A minibinder against an ABC transporter related protein from Desulfurococcaceae

A helical leucine stood out on the target, an ABC transporter related protein from Desulfurococcaceae, with the starting binder's hydrophobic side chains gathered around it. That binder was a 63-residue minibinder that engaged mainly through its second and third helices. All structures and binding changes were computed, not measured at the bench.

Target sequence, possibly a single domain: MEIKLVDLTVKRNNTLVLSNLNVDFRGPGLVQIIGPNGAGKTTLLLAILGFVKPVKGRVLIDNVDVTSRPETLKGRIGYMPQTSELELNAPFTVWELVDCCFRLHRPWPRLFKRDSKAVRNALLRAGLTEELWHKRVSELSGGERQRVFLARTLVADPPILLLDEPLANIDPQGRALLAETLGRLSEEKLIVVTSHDPLIMVKWTKMILILNKTLYAYGPPGEVLVPEVLSKFYGLGWEWVEKGVHIYDTHR

Starting binder: MSEDKKFSREEAEELIKRFPEEDRITLSVDQSNQDPEGPDLQSYLRKMGQGLEAMEKKEKEKQ

Predicted structure:
Amino acid sequence: MEIKLVDLTVKRNNTLVLSNLNVDFRGPGLVQIIGPNGAGKTTLLLAILGFVKPVKGRVLIDNVDVTSRPETLKGRIGYMPQTSELELNAPFTVWELVDCCFRLHRPWPRLFKRDSKAVRNALLRAGLTEELWHKRVSELSGGERQRVFLARTLVADPPILLLDEPLANIDPQGRALLAETLGRLSEEKLIVVTSHDPLIMVKWTKMILILNKTLYAYGPPGEVLVPEVLSKFYGLGWEWVEKGVHIYDTHR
Amino acid sequence: MSEDKKFSREEAEELIKRFPEEDRITLSVDQSNQDPEGPDLQSYLRKMGQGLEAMEKKEKEKQ
Repeated sequence: MEIKLVDLTVKRNNTLVLSNLNVDFRGPGLVQIIGPNGAGKTTLLLAILGFVKPVKGRVLIDNVDVTSRPETLKGRIGYMPQTSELELNAPFTVWELVDCCFRLHRPWPRLFKRDSKAVRNALLRAGLTEELWHKRVSELSGGERQRVFLARTLVADPPILLLDEPLANIDPQGRALLAETLGRLSEEKLIVVTSHDPLIMVKWTKMILILNKTLYAYGPPGEVLVPEVLSKFYGLGWEWVEKGVHIYDTHR
Repeated sequence: MSEDKKFSREEAEELIKRFPEEDRITLSVDQSNQDPEGPDLQSYLRKMGQGLEAMEKKEKEKQ
């Protein structure tokens, strides 16, 4: 399972957001995309999904050109956007939210059949115990809510997951537990996540992309998260990590 | 939004335009294969409409 970006250039509202991006995400494994706000991380995920038309360049999924053609994905990608305030305010139970998404991923065949086994498997793989399945999503903790959205991406059992800041707005314990869940799933899947802090998931991370409109660095954590690279990209910001010798502990 | 509301195609399109971009993208991945008047999409749209009403009520209460 592979995502290949070939000379990808994207504008949003006449503003250049991604420029001449050449990179190859190969699974199974966890790939983190890091960079400042406005770096193009969400736009990159949308371009891979075919919802943003590039000015030039191509997106290949397993050597199939899917550029600007989301219908060609055929359930191969599960997508988790940044947390939806709308869905959190809507009266969904956990089961209903995951079940609705599963039905939306299948063709609307006049022959469509509900597959409760796929929903059940997705919920369990996301780490949601049965007592939560019929609760309202609004009643859940931040960590539990993120697991519901993760479960929704798993229903079609895609080989590729694209997750936009999946650990955001979760307490430290919830972040550590979700990071572990993503690590286990990445043993079988290509999981591409955007994040602000790479350290929480670093022990499961195969590759890190530092993005700021262009590819700044791409490689294993040991090659990318080094003083030479971090000083050039983050300037003063990375000094806090070095100064503290404080590694974000997965137990927090 | 009424639990019995049934959206015509035009009504569904107008409601979806009010969704945040991320919700529209998720729905669009499968929408080419969905019947907008089918029962599964109708149920989802009703609950999303109720979510919009809840968010609008919260905004008015801040004023």

The leucine was target Leu86. Each variant carried substitutions in the binder and was compared with the reference, the best design so far, initially the starting sequence.

E21W/I25W/K47L greatly reduced predicted binding. Binder Glu21 and Lys47 had formed salt bridges with target Arg12 and Glu96, respectively, while binder Ile25 lay against target Leu46 and Phe51. No reliable pose emerged, so lost charge pairs and excess bulk were both possible causes.

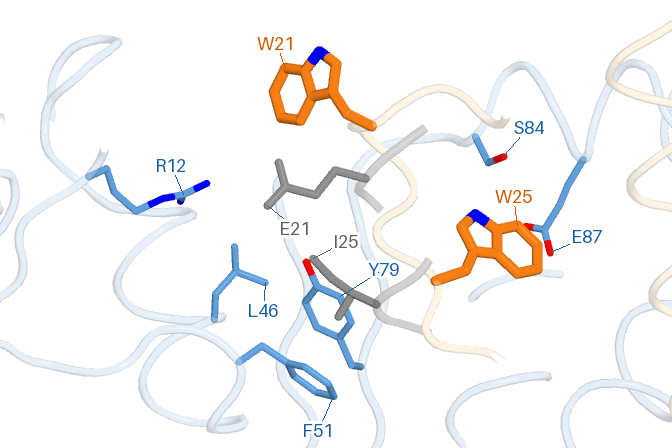
I25W and E21W overlaid on the reference pose near target Arg12, Leu46 and Phe51, with old side chains gray, new ones orange and target residues blue. Each close-up shows one of several predicted models, with close polar atoms joined by dashes; a bond that most other predictions lack is treated as absent in the text.

G51Y came out far behind in the prediction. Binder Gly51, in helix 3, had only grazed target Leu86, Asn89 and Ala90. The variant could not be placed with confidence, perhaps because this close approach left no room for a ring.

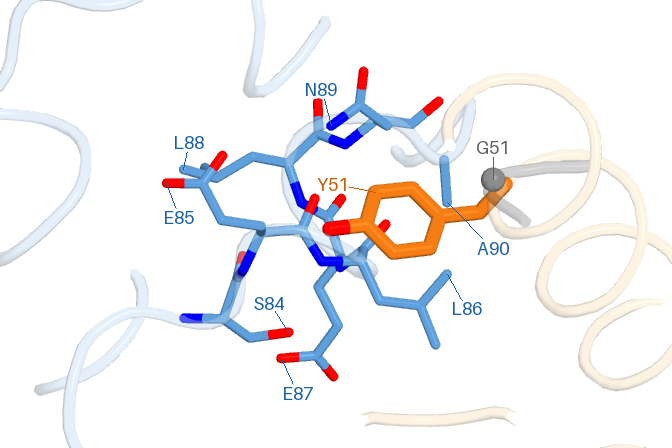
G51Y overlaid on the reference pose near target Leu86, Asn89 and Ala90.

With D30E/D35E/K58E, the modelled interaction became much weaker. Binder Asp30 had hydrogen-bonded to target His105, binder Asp35 had touched target Trp108, and binder Lys58 had hydrogen-bonded to target Asn89. Longer acids or the charge reversal may have disturbed these contacts, but the new geometry was uncertain.

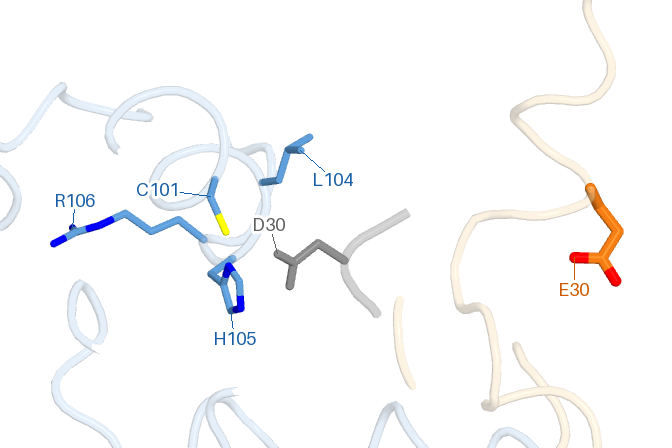
D30E overlaid on the reference pose near target Leu104 and His105.

K47N underperformed in silico. Binder Lys47 had stretched across target Pro91 and Phe92, hydrogen-bonded to the proline's backbone and paired with target Glu96. Short, neutral asparagine probably could not do all three jobs, although no dependable pose showed this.

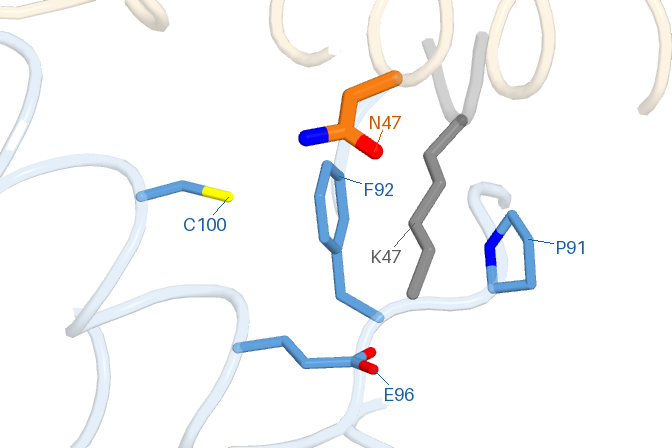
K47N overlaid on the reference pose near target Pro91, Phe92 and Glu96.

E21Y/D23Y/K47L reduced predicted binding. Binder Asp23 had hydrogen-bonded to target Ser84 and touched Leu86, but sat near the like charge of target Glu87. Any relief of that repulsion may have been outweighed by added bulk or by losing the salt bridges of binder Glu21 and Lys47. The new contacts remained unresolved.

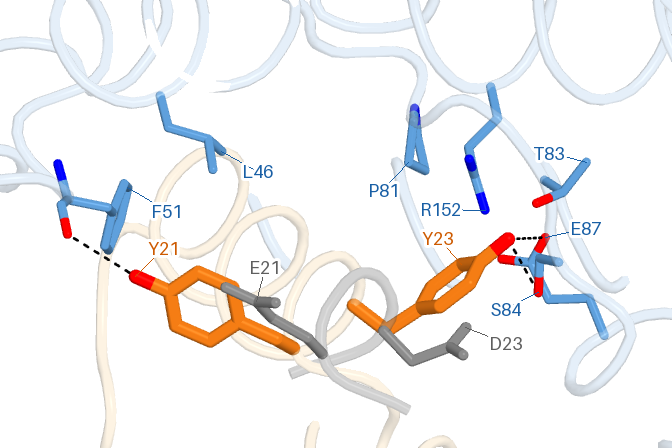
D23Y and E21Y with target Phe51, Ser84 and Glu87.

M48L weakened the modelled interaction. Binder Met48, in helix 3, had nestled among target Leu86, Glu87 and Phe92. No trustworthy pose resulted, but since leucine is also hydrophobic, methionine's reach and unbranched shape seemed to matter.

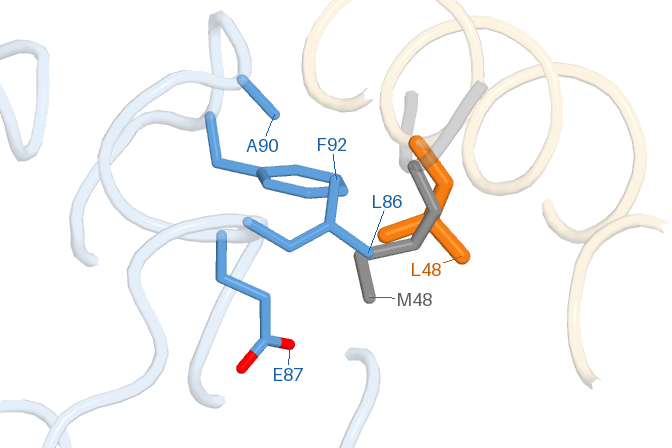
M48L with target Leu86, Glu87 and Phe92.

Predicted binding fell sharply with K47E. The variant's placement was unclear, but an acid now replaced the lysine that had paired with target Glu96. Repulsion could explain why it fared worse than neutral asparagine.

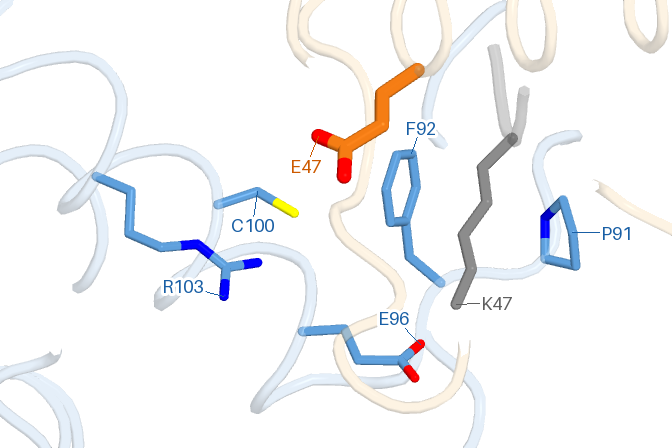
K47E overlaid on the reference pose near target Phe92 and Glu96.

D23G/M48R/G51Y underperformed by a wide margin in silico. It put flexible glycine into helix 2, brought a charge where binder Met48 had met target Leu86 and Phe92, and repeated a tyrosine already unfavorable alone. Their contributions could not be separated, and the pose was doubtful.

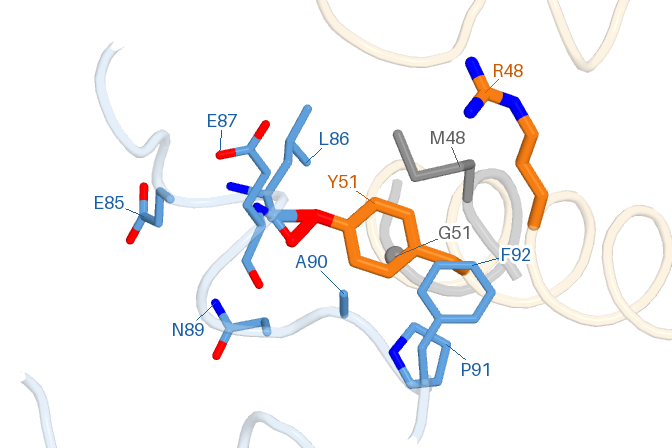
G51Y and M48R with target Leu86, Asn89 and Phe92.

K47Y made the modelled interaction much weaker. Tyrosine could in principle cover target Pro91 and Phe92, but offered no positive charge to target Glu96, and no settled pose appeared. Every replacement at this position was consistent with a need for lysine's slender chain and charged tip.

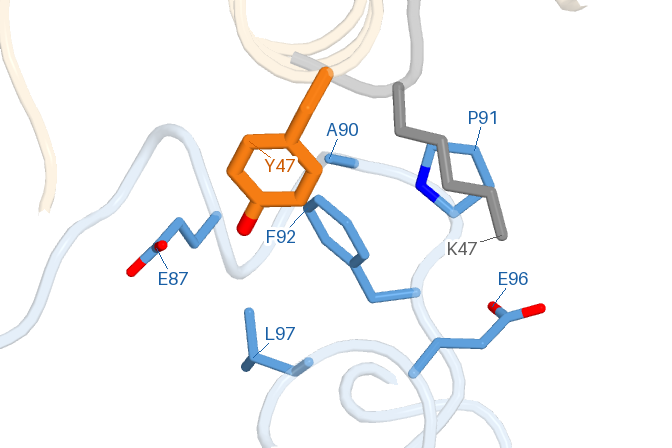
K47Y overlaid on the reference pose near target Pro91, Phe92 and Glu96.

I25K/L27Q/K58L finished far behind in the prediction. Binder Ile25 had covered target Leu46 and Phe51, and binder Leu27 had covered target Leu104. Polar replacements probably suited these greasy surfaces poorly, and leucine could not keep the side-chain hydrogen bond to target Asn89. No firm pose distinguished these explanations.

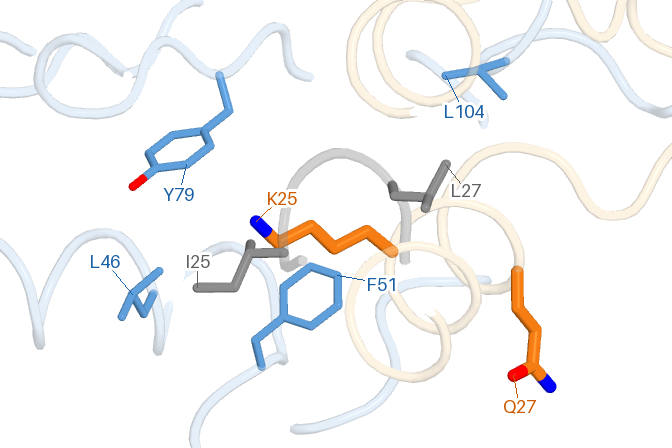
I25K and L27Q overlaid on the reference pose near target Leu46, Phe51 and Leu104.

F19M/L27N/S28T strongly reduced predicted binding. The original residues had rested on target Leu86, Leu104 and Phe51, respectively. A polar residue at binder position 27 again accompanied a loss, but it was never tested alone and the new contacts were indeterminate.

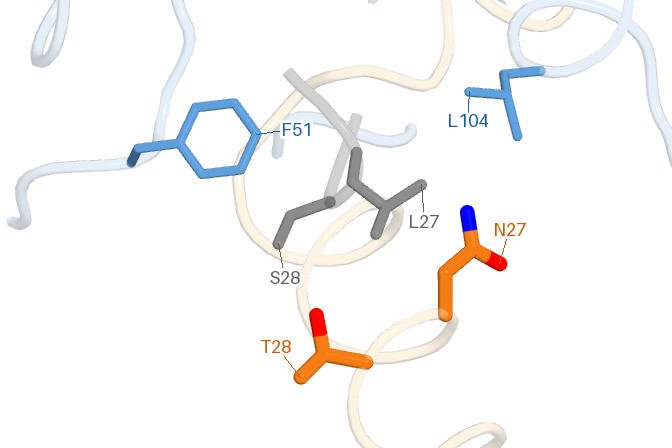
L27N and S28T overlaid on the reference pose near target Phe51 and Leu104.

P39F came out behind in the prediction. Binder Pro39, early in helix 3, had leaned on target Trp108. Proline often suits the start of a helix, and a larger ring may have fitted poorly, though the model gave no assured arrangement.

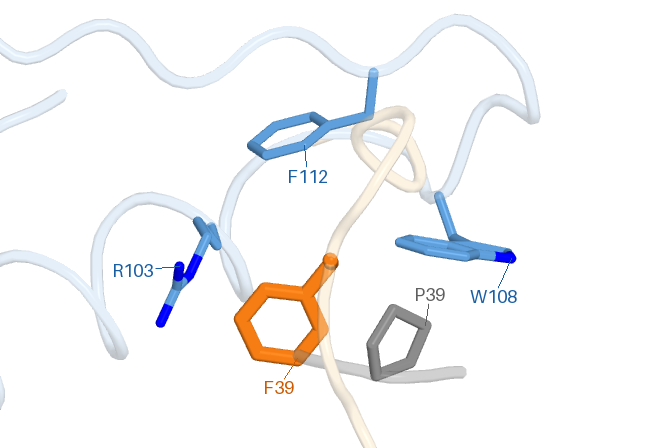
P39F overlaid on the reference pose near target Arg103, Trp108 and Phe112.

S43F greatly improved predicted binding. Binder Ser43, in helix 3, had made no consistent target contact, whereas Phe43 lay against target Glu96 and Cys100. The ring plausibly filled unused space one turn from binder Lys47. Elsewhere, binder Ile25 and Val29 reached target Tyr79, and Val29 also met target Leu49. Binder Glu21 lost its salt bridge, and binder Asp30 and Asn33 no longer rested on target Leu104 and Pro107, respectively. This variant became the reference.

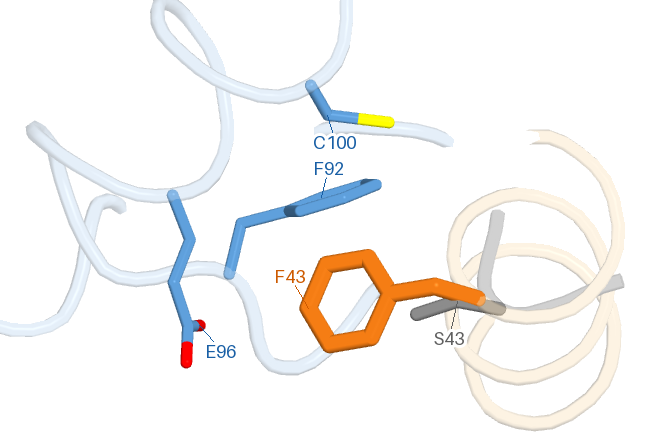
S43F with target Phe92, Glu96 and Cys100.

D23S/T26V/D30N, all in helix 2, outperformed that reference in silico. Binder Ser23 gave up aspartate's contacts with target Ser84 and Leu86 but hydrogen-bonded to target Glu87, replacing a likely repulsion. Binder Val26 settled against target Pro81 and Arg152, which threonine had only brushed. Binder Asn30 kept a backbone hydrogen bond with target His105 but lacked the salt bridge to target Arg152 that Asp30 made in the reference.

Binder Val29 also lost contact with target Leu49 and Tyr79, as did binder Pro39 with target Trp108. Charge relief and closer packing may have outweighed these losses, though no substitution could be credited alone. All three were carried forward into the new reference.

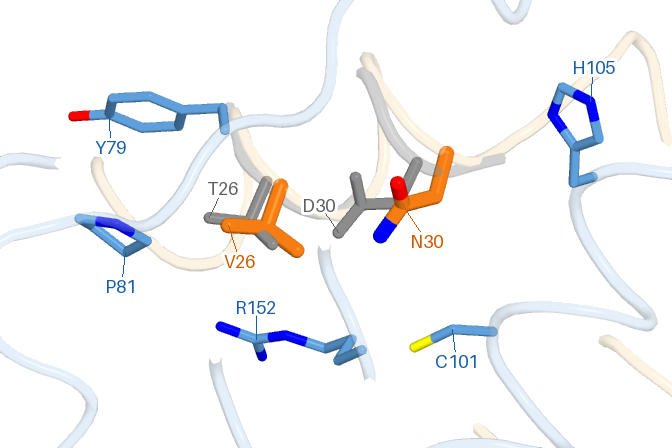
D30N and T26V with target Pro81, His105 and Arg152.

S32G left predicted binding essentially unchanged. In the binder's loop, glycine lost serine's contact with target His105 but preserved the backbone hydrogen bond to target Leu104, suggesting that the side chain contributed little. The reference kept serine.

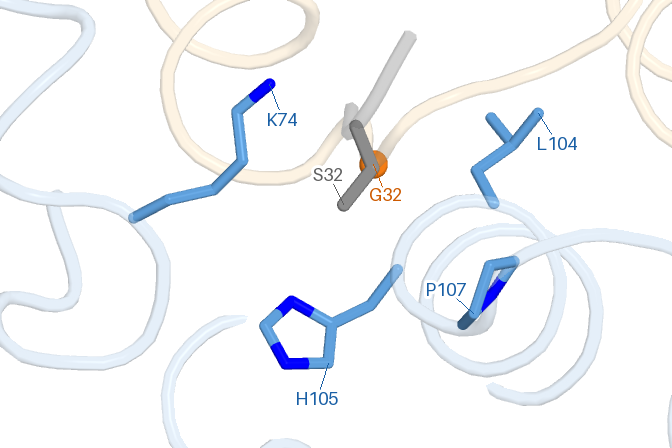
S32G with target Leu104, His105 and Pro107.

L41M came out about level in the prediction and was not adopted. Either side chain lay against target Leu104, so both hydrophobic shapes apparently served. Binder Asn30 gained a backbone hydrogen bond to target His105, while binder Asp40 lost a salt bridge with target Arg110.

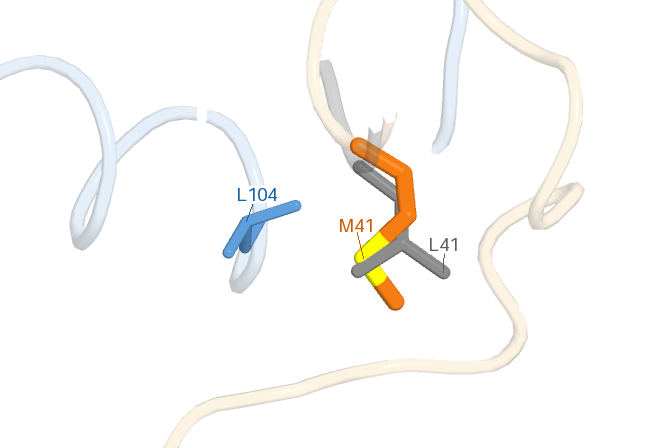
L41M with target Leu104.

With K57R, the modelled interaction stayed about the same. Neither side chain made a persistent target contact, and the charge was conserved, which probably explained the indifference. Lysine was retained.

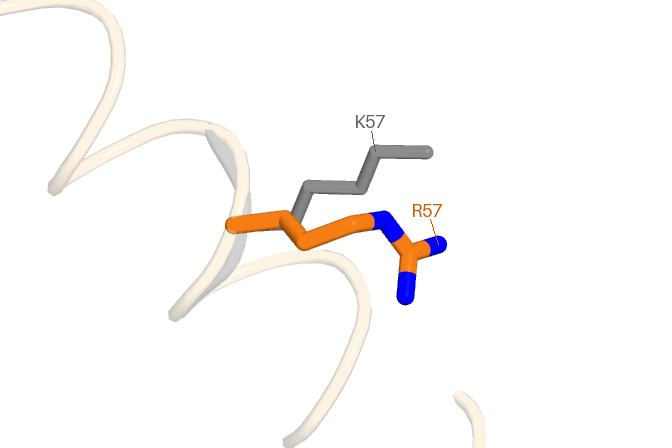
K57R, with no target residue close enough to be drawn.

The best design was D23S/T26V/D30N/S43F, which came out far ahead of the start in the prediction and had a confidently modelled interface.

Final binder: MSEDKKFSREEAEELIKRFPEESRIVLSVNQSNQDPEGPDLQFYLRKMGQGLEAMEKKEKEKQ

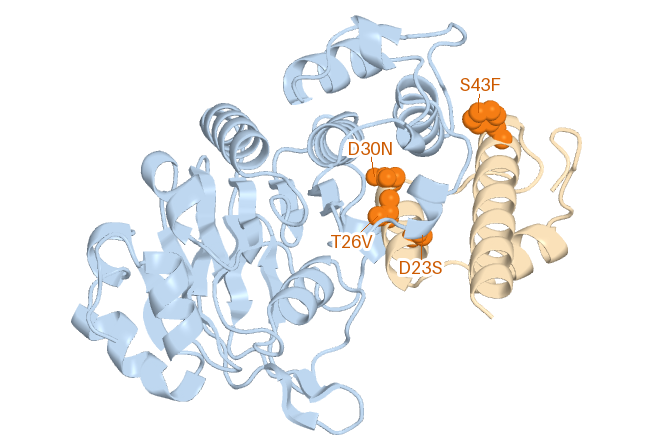
The whole final complex, with the target pale blue, the binder pale orange and side chains that differ from the start as orange spheres.

Overall, the predictions favored a binder helix 3 with a large hydrophobic ring at position 43 against target Glu96 and Cys100, lysine at 47 reaching across target Pro91 and Phe92 to Glu96, and flexible methionine at 48. Glycine was preferred to tyrosine at binder position 51, and proline to phenylalanine at 39. Binder Phe19, Pro20, Met48, Leu52 and Met55 surrounded target Leu86.

In helix 2, where the evidence came only from combined substitutions, the predictions favored aliphatic residues at 25 and 26, facing target Phe51 and Pro81, and neutral polar residues at 23 and 30. They disfavored an acid facing target Glu96, and possibly one beside target Glu87, as well as variants that made hydrophobic contacts polar. Added aromatic bulk helped in the model only where it reached the target from a previously idle position.